# Substitutions in a nanobody against a DUF4240 domain-containing protein

The starting design is a 121-residue nanobody (VHH) modelled against a DUF4240 domain-containing protein from Bacillales. Every structure and binding outcome here is a computed prediction, with no experimental measurement behind it.

Target sequence: MDKQTFWQLINQSRQQEEPEEWLLEVLSSKGEDAAVGFEYMVRSLMQKSYMSSLWGAAYVLMDGCSDDTFDYFRGWLIAQGEEVFNKVLQNHEYLAEYISEENLDEEGYPQNEELLTVGLDTLTVMRTGDIDWDDDVWAAMDDALQKLGLVESHRIELDWEEEDLPERFPRLWKRFGEDPLPLDLDEE

Starting nanobody: QVQLVESGGGLVQAGDSLRLSCAASGLTSGMLVEGWFRQAPGREREFVASIFVKDGATYGTDSVKGRFAISRDNAKNTMYLQMNSLKPEDTAVYYCAALVYLGLGNWYRYWGQGTQVTVSS

A model of the two together, with the target as the first chain:
């Protein structure tokens, strides 16, 4: 699956009531190679966005950001589409302008775990008729991704301390530093 | 809230054919995939074949490829399993199942009651 096809699928999915379910249906109709190709693209973009500075930006947004939360944040970022993904990677402070109720999850977070599982879920449903984890399907996906040349990412060391973030991200800090996500209008 | 009712099982000889049916009723609008599973005595339930409700794409386990064909009549909300060249090892209770997406990452599996298929040598 090439980059243009991937981002077209993401853009189309944003118009659906259930984007990730819709993606599963579309990928299954295209076949197993499409499910693998989608997983490869997601994994590649997850690696591309695996940056200490972006982690710091996410930390400001949510008043903390674990390894798992940073994964879900990057899943959300991919789900916003190519333009937003690239703009945020080039200038993390664009998030201070971009984030609104319309682009957050139902709990008010910029997190999307479901997108991270679409490729594997599709292959699992195609091979087993079920959505539940299957070791053989996971091994087959892992093998296919290695054959496509996917390289394992290494854990990064953070190049910032928490006290540095207000000066490093002044626009994010102005909006979120004392009022972090989630957006909860009733609880302020 | 989905009901599934299987029919068409029975006793046949090796080499014979059977056609199983699964009629779906209730709140079926969220059904993504329908499938057949089987459970032989003393074995775990295993996947046989599936069909995607909207586009009709089909998948099947290797042990039945070329012998079994799954199809769906969307107007009747009924799925079929055409079983050809039956072998004694195909003897099992056959279950239909539906995978339904409920939103927000939630999936639910509905099961029929099962129909017995027995293949004598």
């Amino acid at each position: 699956m090439d980059k243009q096809t991937f981002w077209q699928l993401i853009n189309q999915s944003r118009q659906q009531e259930e984007p990730e379910e819709w993606l599963l249906e579309v990928l299954s109709s295209k076949g197993e190679d499409a499910a693998v190709g989608f997983e490869y693209m997601v994994r590649s973009l997850m690696q591309k966005s695996y940056m200490s500075s972006l982690w710091g930006a996410a930390y400001v947004l949510m008043d903390g950001c674990s390894d798992d939360t940073f994964d879900y944040f990057r899943g959300w970022l991919i789900a916003q589409g190519e333009e937003v993904f690239n703009k945020v990677l080039q200038n993390h402070e664009y998030l201070a302008e971009y984030i609104s109720e319309e682009n957050l999850d139902e709990e008010g977070y910029p997190q999307n775990e479901e997108l991270l599982t679409v490729g594997l879920d599709t292959l699992t449903v195609m091979r087993t008729g079920d959505i539940d984890w299957d070791d053989d399907v996971w091994a087959a996906m892992d093998d296919a991704l290695q054959k496509l040349g996917l390289v394992e990412s290494h854990r990064i060391e953070l190049d910032w301390e928490e006290e540095d973030l207000p000066e490093r991200f002044p626009r994010l800090w102005k909006r979120f530093g004392e009022d972090p996500l989630p957006l909860d209008l009733d609880e302020e | 809230q989905v009901q599934l009712v299987e029919s068409g099982g029975g006793l046949v000889q090796a080499g014979d054919s059977l056609r199983l049916s699964c009629a779906a009723s209730g709140l079926t609008s969220g059904m993504l995939v329908e499938g057949w599973f089987r459970q032989a005595p003393g074995r775990e339930r295993e996947f046989v074949a599936s069909i995607f409700v909207k586009d009709g794409a089909t998948y099947g386990t290797d042990s039945v490829k070329g012998r079994f064909a799954i199809s769906r009549d969307n107007a009747k909300n009924t799925m079929y399993l055409q079983m050809n060249s039956l072998k004694p090892e195909d003897t099992a209770v056959y279950y239909c199942a539906a995978l339904v997406y409920l939103g927000l990452g939630n999936w639910y599996r509905y099961w029929g009651q099962g129909t017995q298929v027995t293949v004598s040598s």

Numbering is sequential along each chain, not by an antibody scheme.

The nanobody spans helical surface and neighboring loops. Its Leu32 (CDR1) and Lys54 (CDR2) meet target Glu25, while Phe52 and Tyr59 (CDR2) lie by target Ser28 and Met126. Framework Phe37 and Phe47 cover the target's Arg127–Gly129 stretch. CDR3 reaches target Val125, Ile131 and acidic residues including Glu21, Glu106, Glu114 and Asp130.

Each design is built on, and compared with, the best so far, called the reference. All substitutions are in the nanobody.

## S50A

What happens when CDR2 Ser50 loses its hydroxyl?

Prediction: Affinity is essentially unchanged. Ser50 only grazes target Val125, and alanine makes no lasting contact, so there is apparently little to lose. The starting design remains the reference.

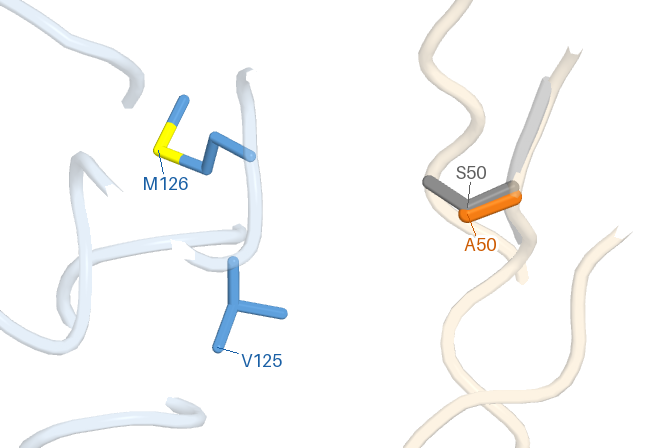
S50A near target Val125 and Met126, with the old side chain gray, the new one orange and target residues blue. The close-ups each come from a single predicted structure, whose polar contacts are dashed; the text goes by what most predictions agree on, which may be fewer bonds.

## D55F + W107Y

How does the design fare with phenylalanine at CDR2 position 55 and tyrosine at CDR3 position 107?

Prediction: The pair brings a large predicted gain. Asp55 hardly reaches target Glu25 and Ser29, whereas Phe55 rests against both and against Val26. Tyr107 keeps tryptophan's contact with target Ile131 but gives up Leu24.

Replacing a negative charge near Glu25 with a ring that covers the helix plausibly helps, though neither substitution is tested alone. Both enter the reference.

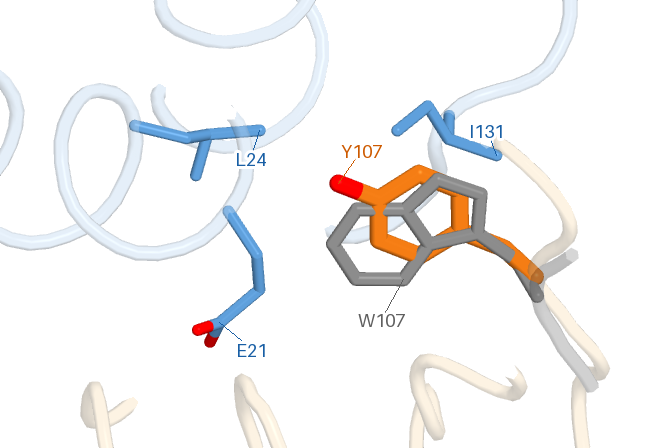
W107Y with target Glu21, Leu24 and Ile131.

## G105Y

What follows from replacing CDR3 Gly105 with tyrosine?

Prediction: Predicted affinity is lower. Gly105 hydrogen-bonds through its backbone to target Glu114. Tyr105 instead lies against target Glu20, Glu21, Glu114 and Val118 and hydrogen-bonds to Asp121.

Elsewhere, nanobody Tyr101 switches its hydrogen bond from Glu114 to Glu18, Lys54 stops packing against target Glu25, and Phe55 leaves target Val26. The ring may make room for itself at the expense of the existing fit. Gly105 stays.

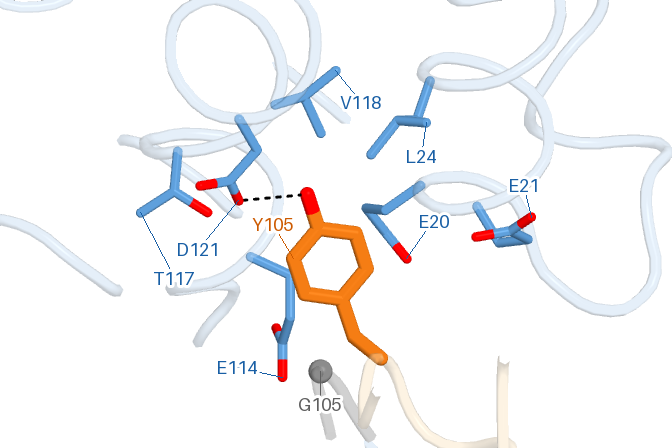
G105Y among target residues including Glu21, Glu114, Val118 and Asp121.

## Y107L

How does leucine compare with tyrosine at CDR3 position 107?

Prediction: Leucine is expected to reduce affinity sharply. Tyr107 sits against target Ile131, but the leucine design yields no reliable bound arrangement, so its contacts cannot be read. Since tryptophan and tyrosine both support an interface, a broad aromatic ring may matter more than hydrophobicity alone. Tyr107 is kept.

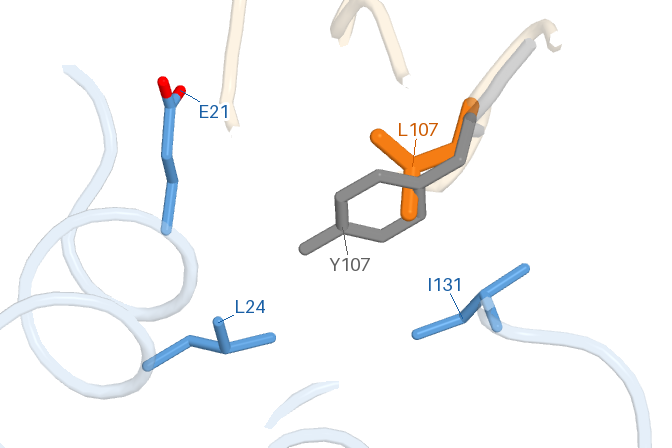
Y107L with target Glu21, Leu24 and Ile131.

## L104K

What does a positive charge do at CDR3 position 104?

Prediction: Predicted affinity is higher. Leu104 merely leans on Glu106 in a target loop, while Lys104 forms a salt bridge with it. Nanobody Leu32 also picks up target Glu21. An ammonium group probably suits this acidic neighbor better than a hydrocarbon does. L104K joins the reference.

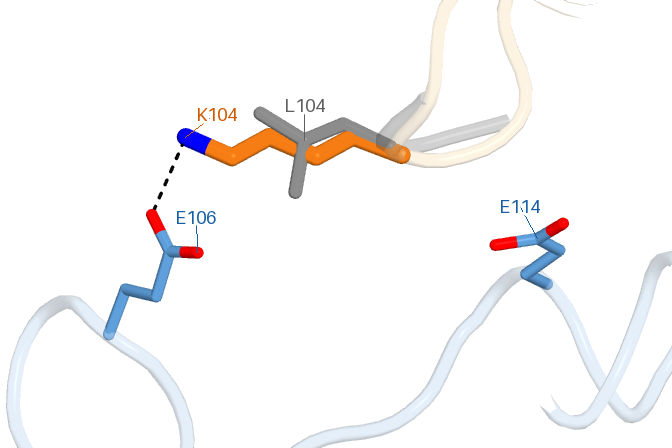
L104K beside target Glu106 and Glu114.

## L102F

Does exchanging CDR3 Leu102 for phenylalanine matter?

Prediction: There is no appreciable predicted change. Neither side chain stays in touch with the target, so the ring seems to have nothing to engage, although nanobody Lys104 adds packing against target Glu106. The reference stands.

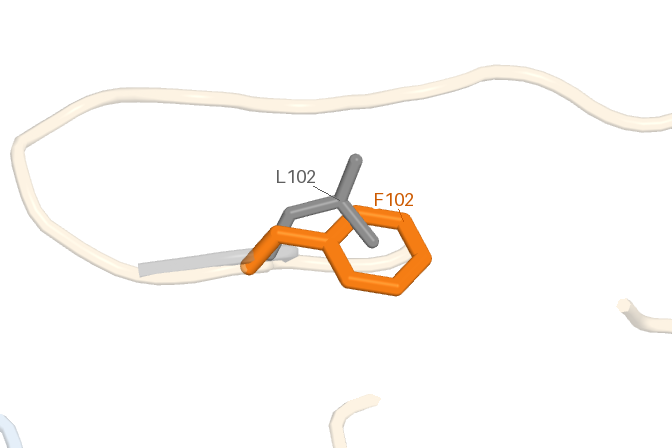
L102F, with no target residue close enough to be drawn.

## Y101A + Y108E

What if CDR3 Tyr101 becomes alanine and Tyr108 becomes glutamate?

Prediction: Affinity stays about level. Tyr101 touches target Glu18, Glu21 and Glu114 and hydrogen-bonds to the last, whereas alanine keeps only Glu21. Position 108 has no stable target contact with either residue.

Nanobody Lys104 gains a backbone hydrogen bond to target Glu18 and packing against Glu106. That may offset the missing ring, along with the contacts lost between Leu32 and target Glu21 and between Leu99 and target Val125. Neither substitution is kept.

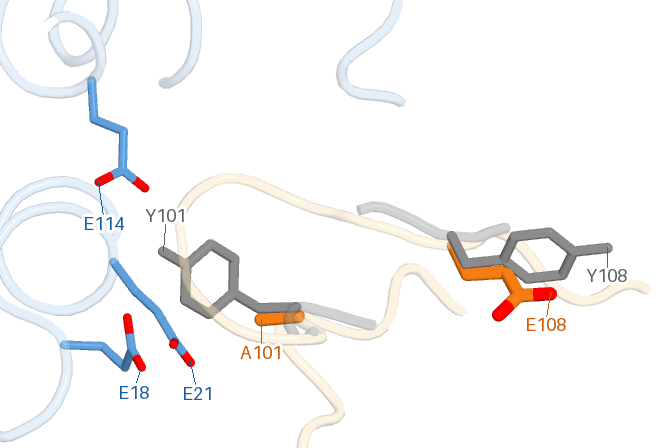
Y101A + Y108E with target Glu18, Glu21 and Glu114.

## E34Q + Y101A

How does Y101A fare alongside glutamine in place of CDR1 Glu34?

Prediction: The pair is expected to leave affinity much as it is. Position 34 makes no persistent target contact, charged or neutral. Ala101 again retains only target Glu21, which nanobody Leu32 loses, and Lys104 makes the same additions at target Glu18 and Glu106. The repetition suggests that CDR3 can adjust to the smaller residue. The reference is unchanged.

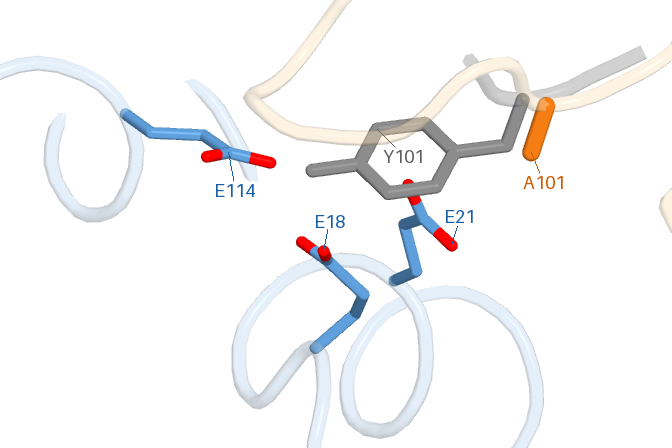
Y101A with target Glu18, Glu21 and Glu114.

## R109E

What is the effect of reversing the charge at CDR3 position 109?

Prediction: The reversal gives a predicted loss. Arg109 lies against target Asp130, forms a salt bridge with it and hydrogen-bonds to the Gly129 backbone. Glu109 still touches Asp130 but makes neither bond and brings like charges together. Nanobody Leu32 also loses target Glu21. Losing arginine's hold on this loop is a likely cause, and Arg109 stays.

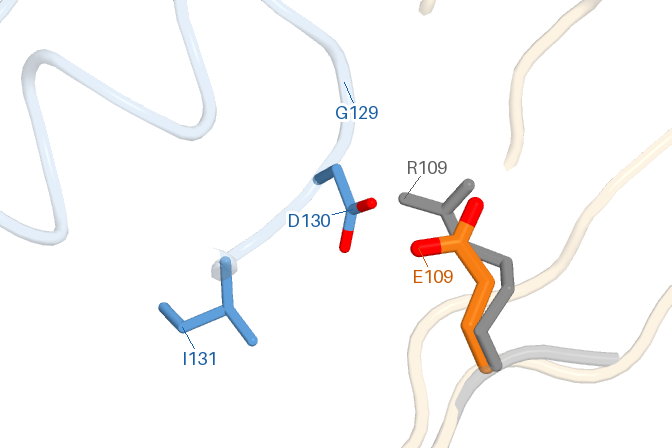
R109E beside target Gly129, Asp130 and Ile131.

## R109Q

And what about neutral glutamine at the same position?

Prediction: Predicted affinity is much lower. The bound arrangement is too uncertain to assign contacts. Glutamine carries no negative charge, so repulsion cannot explain both results, and the missing arginine interactions are the more plausible common cause. The contacts do not show why glutamine fares worse than glutamate. Arg109 is retained.

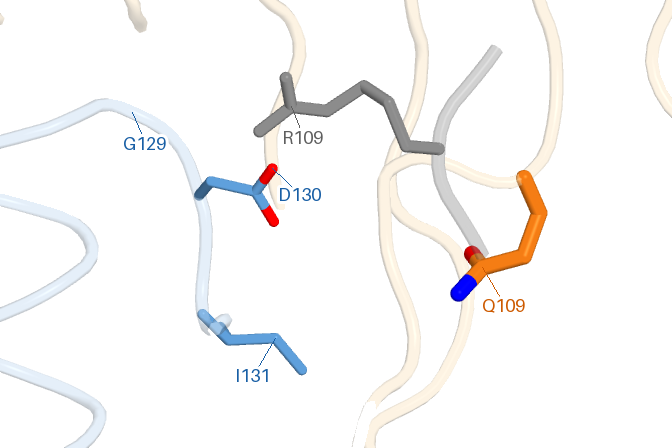
R109Q beside target Gly129, Asp130 and Ile131.

## Y59H

How does histidine compare with CDR2 Tyr59?

Prediction: The two are about equal in predicted affinity. His59 preserves packing against target Met126 but lacks tyrosine's hydrogen bond to the Ser28 backbone. Nanobody Phe52, Phe55 and Leu99 also lose target Met126, Ser29 and Val125, respectively. The contacts leave unexplained why this costs so little. Tyr59 remains.

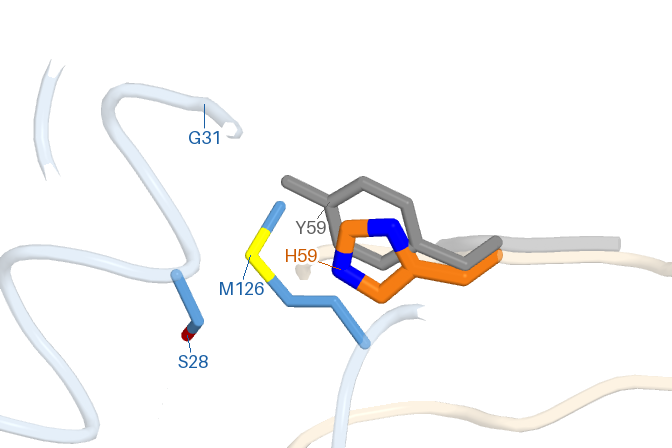
Y59H with target Ser28, Gly31 and Met126.

## K54S + F55Q

What happens with serine and glutamine at these adjacent CDR2 positions?

Prediction: Together they are expected to reduce affinity. Lys54 rests on target Glu25, which serine scarcely reaches. Gln55 keeps target Ser29 and hydrogen-bonds to Ser28, but abandons phenylalanine's contacts with Glu25 and Val26. Nanobody Leu32 and Tyr101 lose packing against target Glu21 and Glu114, respectively, while Lys104 gains some against Glu106.

Thinner coverage of the helix may outweigh the new bond, but the two substitutions cannot be separated. Neither is carried forward.

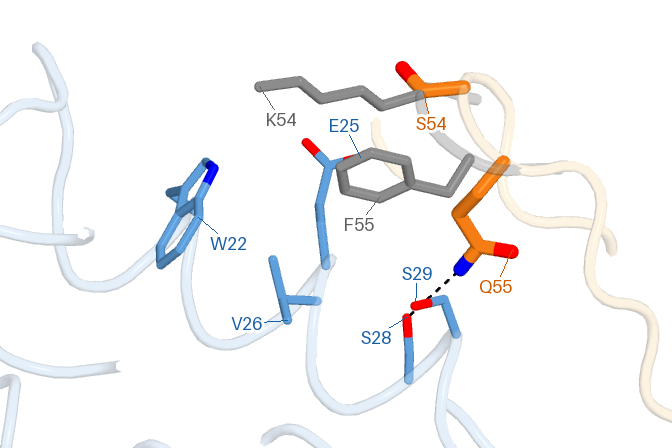
K54S + F55Q with target Trp22, Glu25, Val26, Ser28 and Ser29.

## S50L

What does a larger, nonpolar residue do at CDR2 position 50?

Prediction: The predicted effect is negligible. Leu50 reaches target Val125, where serine has no consistent contact, but nanobody Leu99 loses that same partner. One contact seems simply to replace another. Ser50 stays.

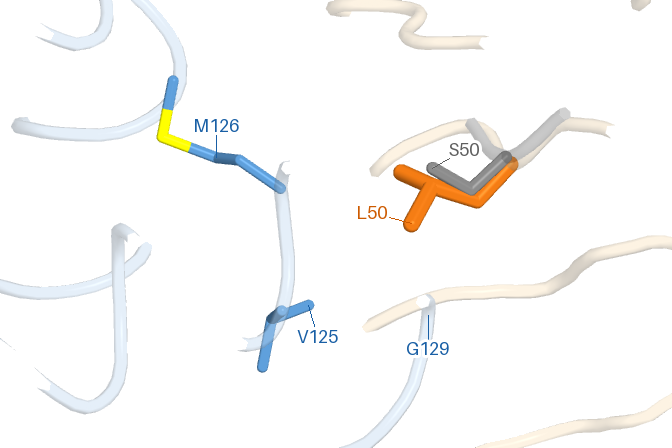
S50L near target Val125, Met126 and Gly129.

## Y101A + Y108R

What if Y101A is paired with arginine at CDR3 position 108?

Prediction: Predicted affinity holds roughly steady. Arg108 makes no lasting target contact, and Ala101 and its neighbors shift as with Y101A + Y108E. Nanobody Arg109 also trades its hydrogen bond to target Gly129 for a salt bridge with Asp132. Similar results with opposite charges suggest that position 108 matters little to the interface. The reference stands.

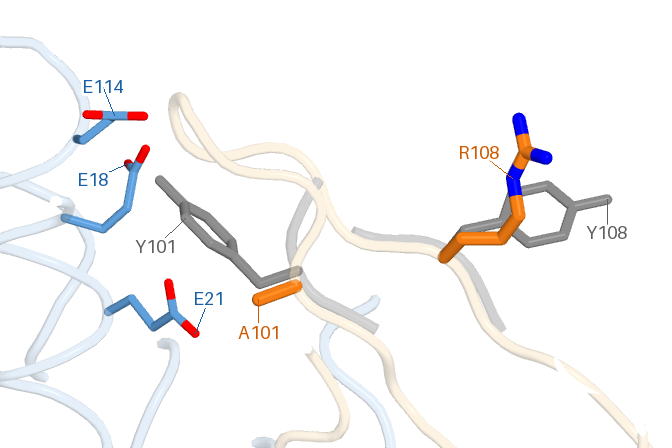
Y101A + Y108R with target Glu18, Glu21 and Glu114.

## L99F

How does phenylalanine fare in place of CDR3 Leu99?

Prediction: The predicted loss is large. Leu99 fits against the hydrophobic target residues Val125 and Ile131, whereas Phe99 leaves both for Asp130. Nanobody Arg109 loses its packing against Asp130 and its hydrogen bond to target Gly129, while Lys104 gains packing against target Glu106. The rigid ring probably fits leucine's space poorly and crowds the arginine. Leu99 is kept.

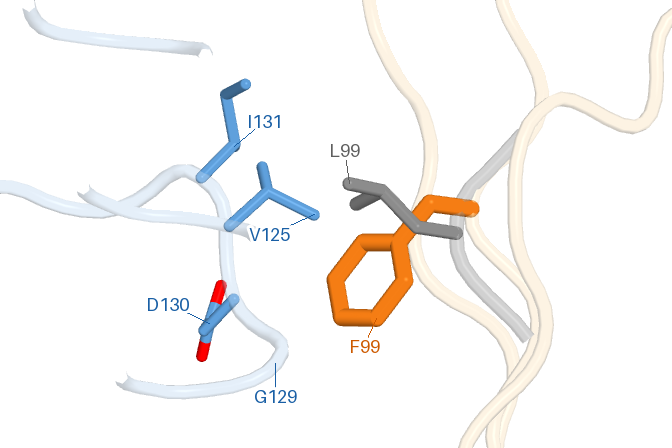
L99F with target Val125, Gly129, Asp130 and Ile131.

## V33T

What follows when CDR1 Val33 becomes threonine?

Prediction: Threonine is expected to enhance affinity. Val33 packs against target Val125, while the similarly shaped but more polar Thr33 only brushes it. Nanobody Leu32 also loses target Glu21. These contacts do not account for the gain. V33T enters the reference.

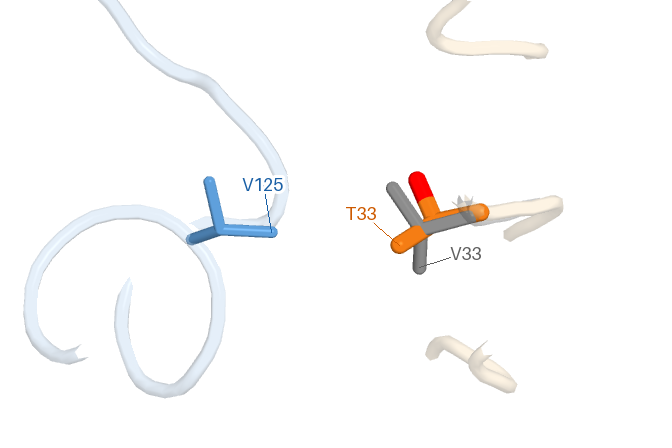
V33T beside target Val125.

## The final design

The best design carries V33T + D55F + L104K + W107Y. Its interface is confidently modelled, and its predicted affinity is much higher than that of the starting design.

Final nanobody: QVQLVESGGGLVQAGDSLRLSCAASGLTSGMLTEGWFRQAPGREREFVASIFVKFGATYGTDSVKGRFAISRDNAKNTMYLQMNSLKPEDTAVYYCAALVYLGKGNYYRYWGQGTQVTVSS

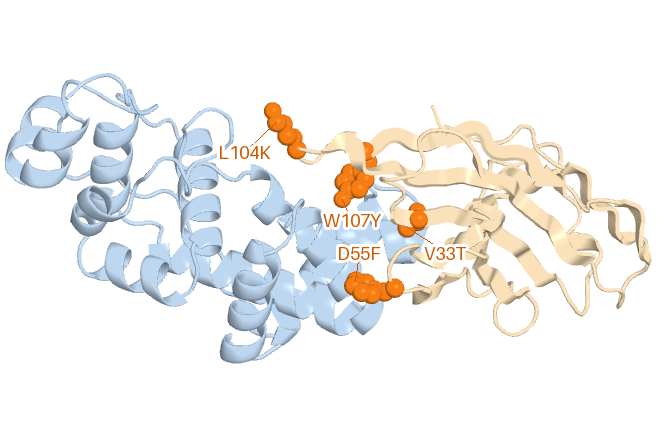
The final complex, with the target pale blue, the nanobody pale orange and side chains that differ from the start as orange spheres.

## What this target wants from a binder

The predictions favor shape-matched hydrophobic contacts combined with well-placed positive charges. Nanobody Leu99 suits target Val125 and Ile131, with an aromatic residue at 107 beside Ile131. Arg109 pairs with target Asp130, and Lys104 with target Glu106. Lys54 and Phe55 together cover the helix around target Glu25, though their separate contributions are unresolved. Glycine is preferred to tyrosine at 105, and threonine to valine at 33.

Nanobody Leu32, Phe37, Phe47 and Phe52 also contact the target but are never varied. Positions 50, 59 and 102 tolerate the substitutions tried, as do 34, 101 and 108 in the pairs tested.

The predictions argue against bulky rings at 99 or 105, leucine at 107, glutamate or glutamine at 109, and the serine–glutamine pair at 54 and 55. A new contact can displace an existing one, so each substitution is best judged across the whole interface.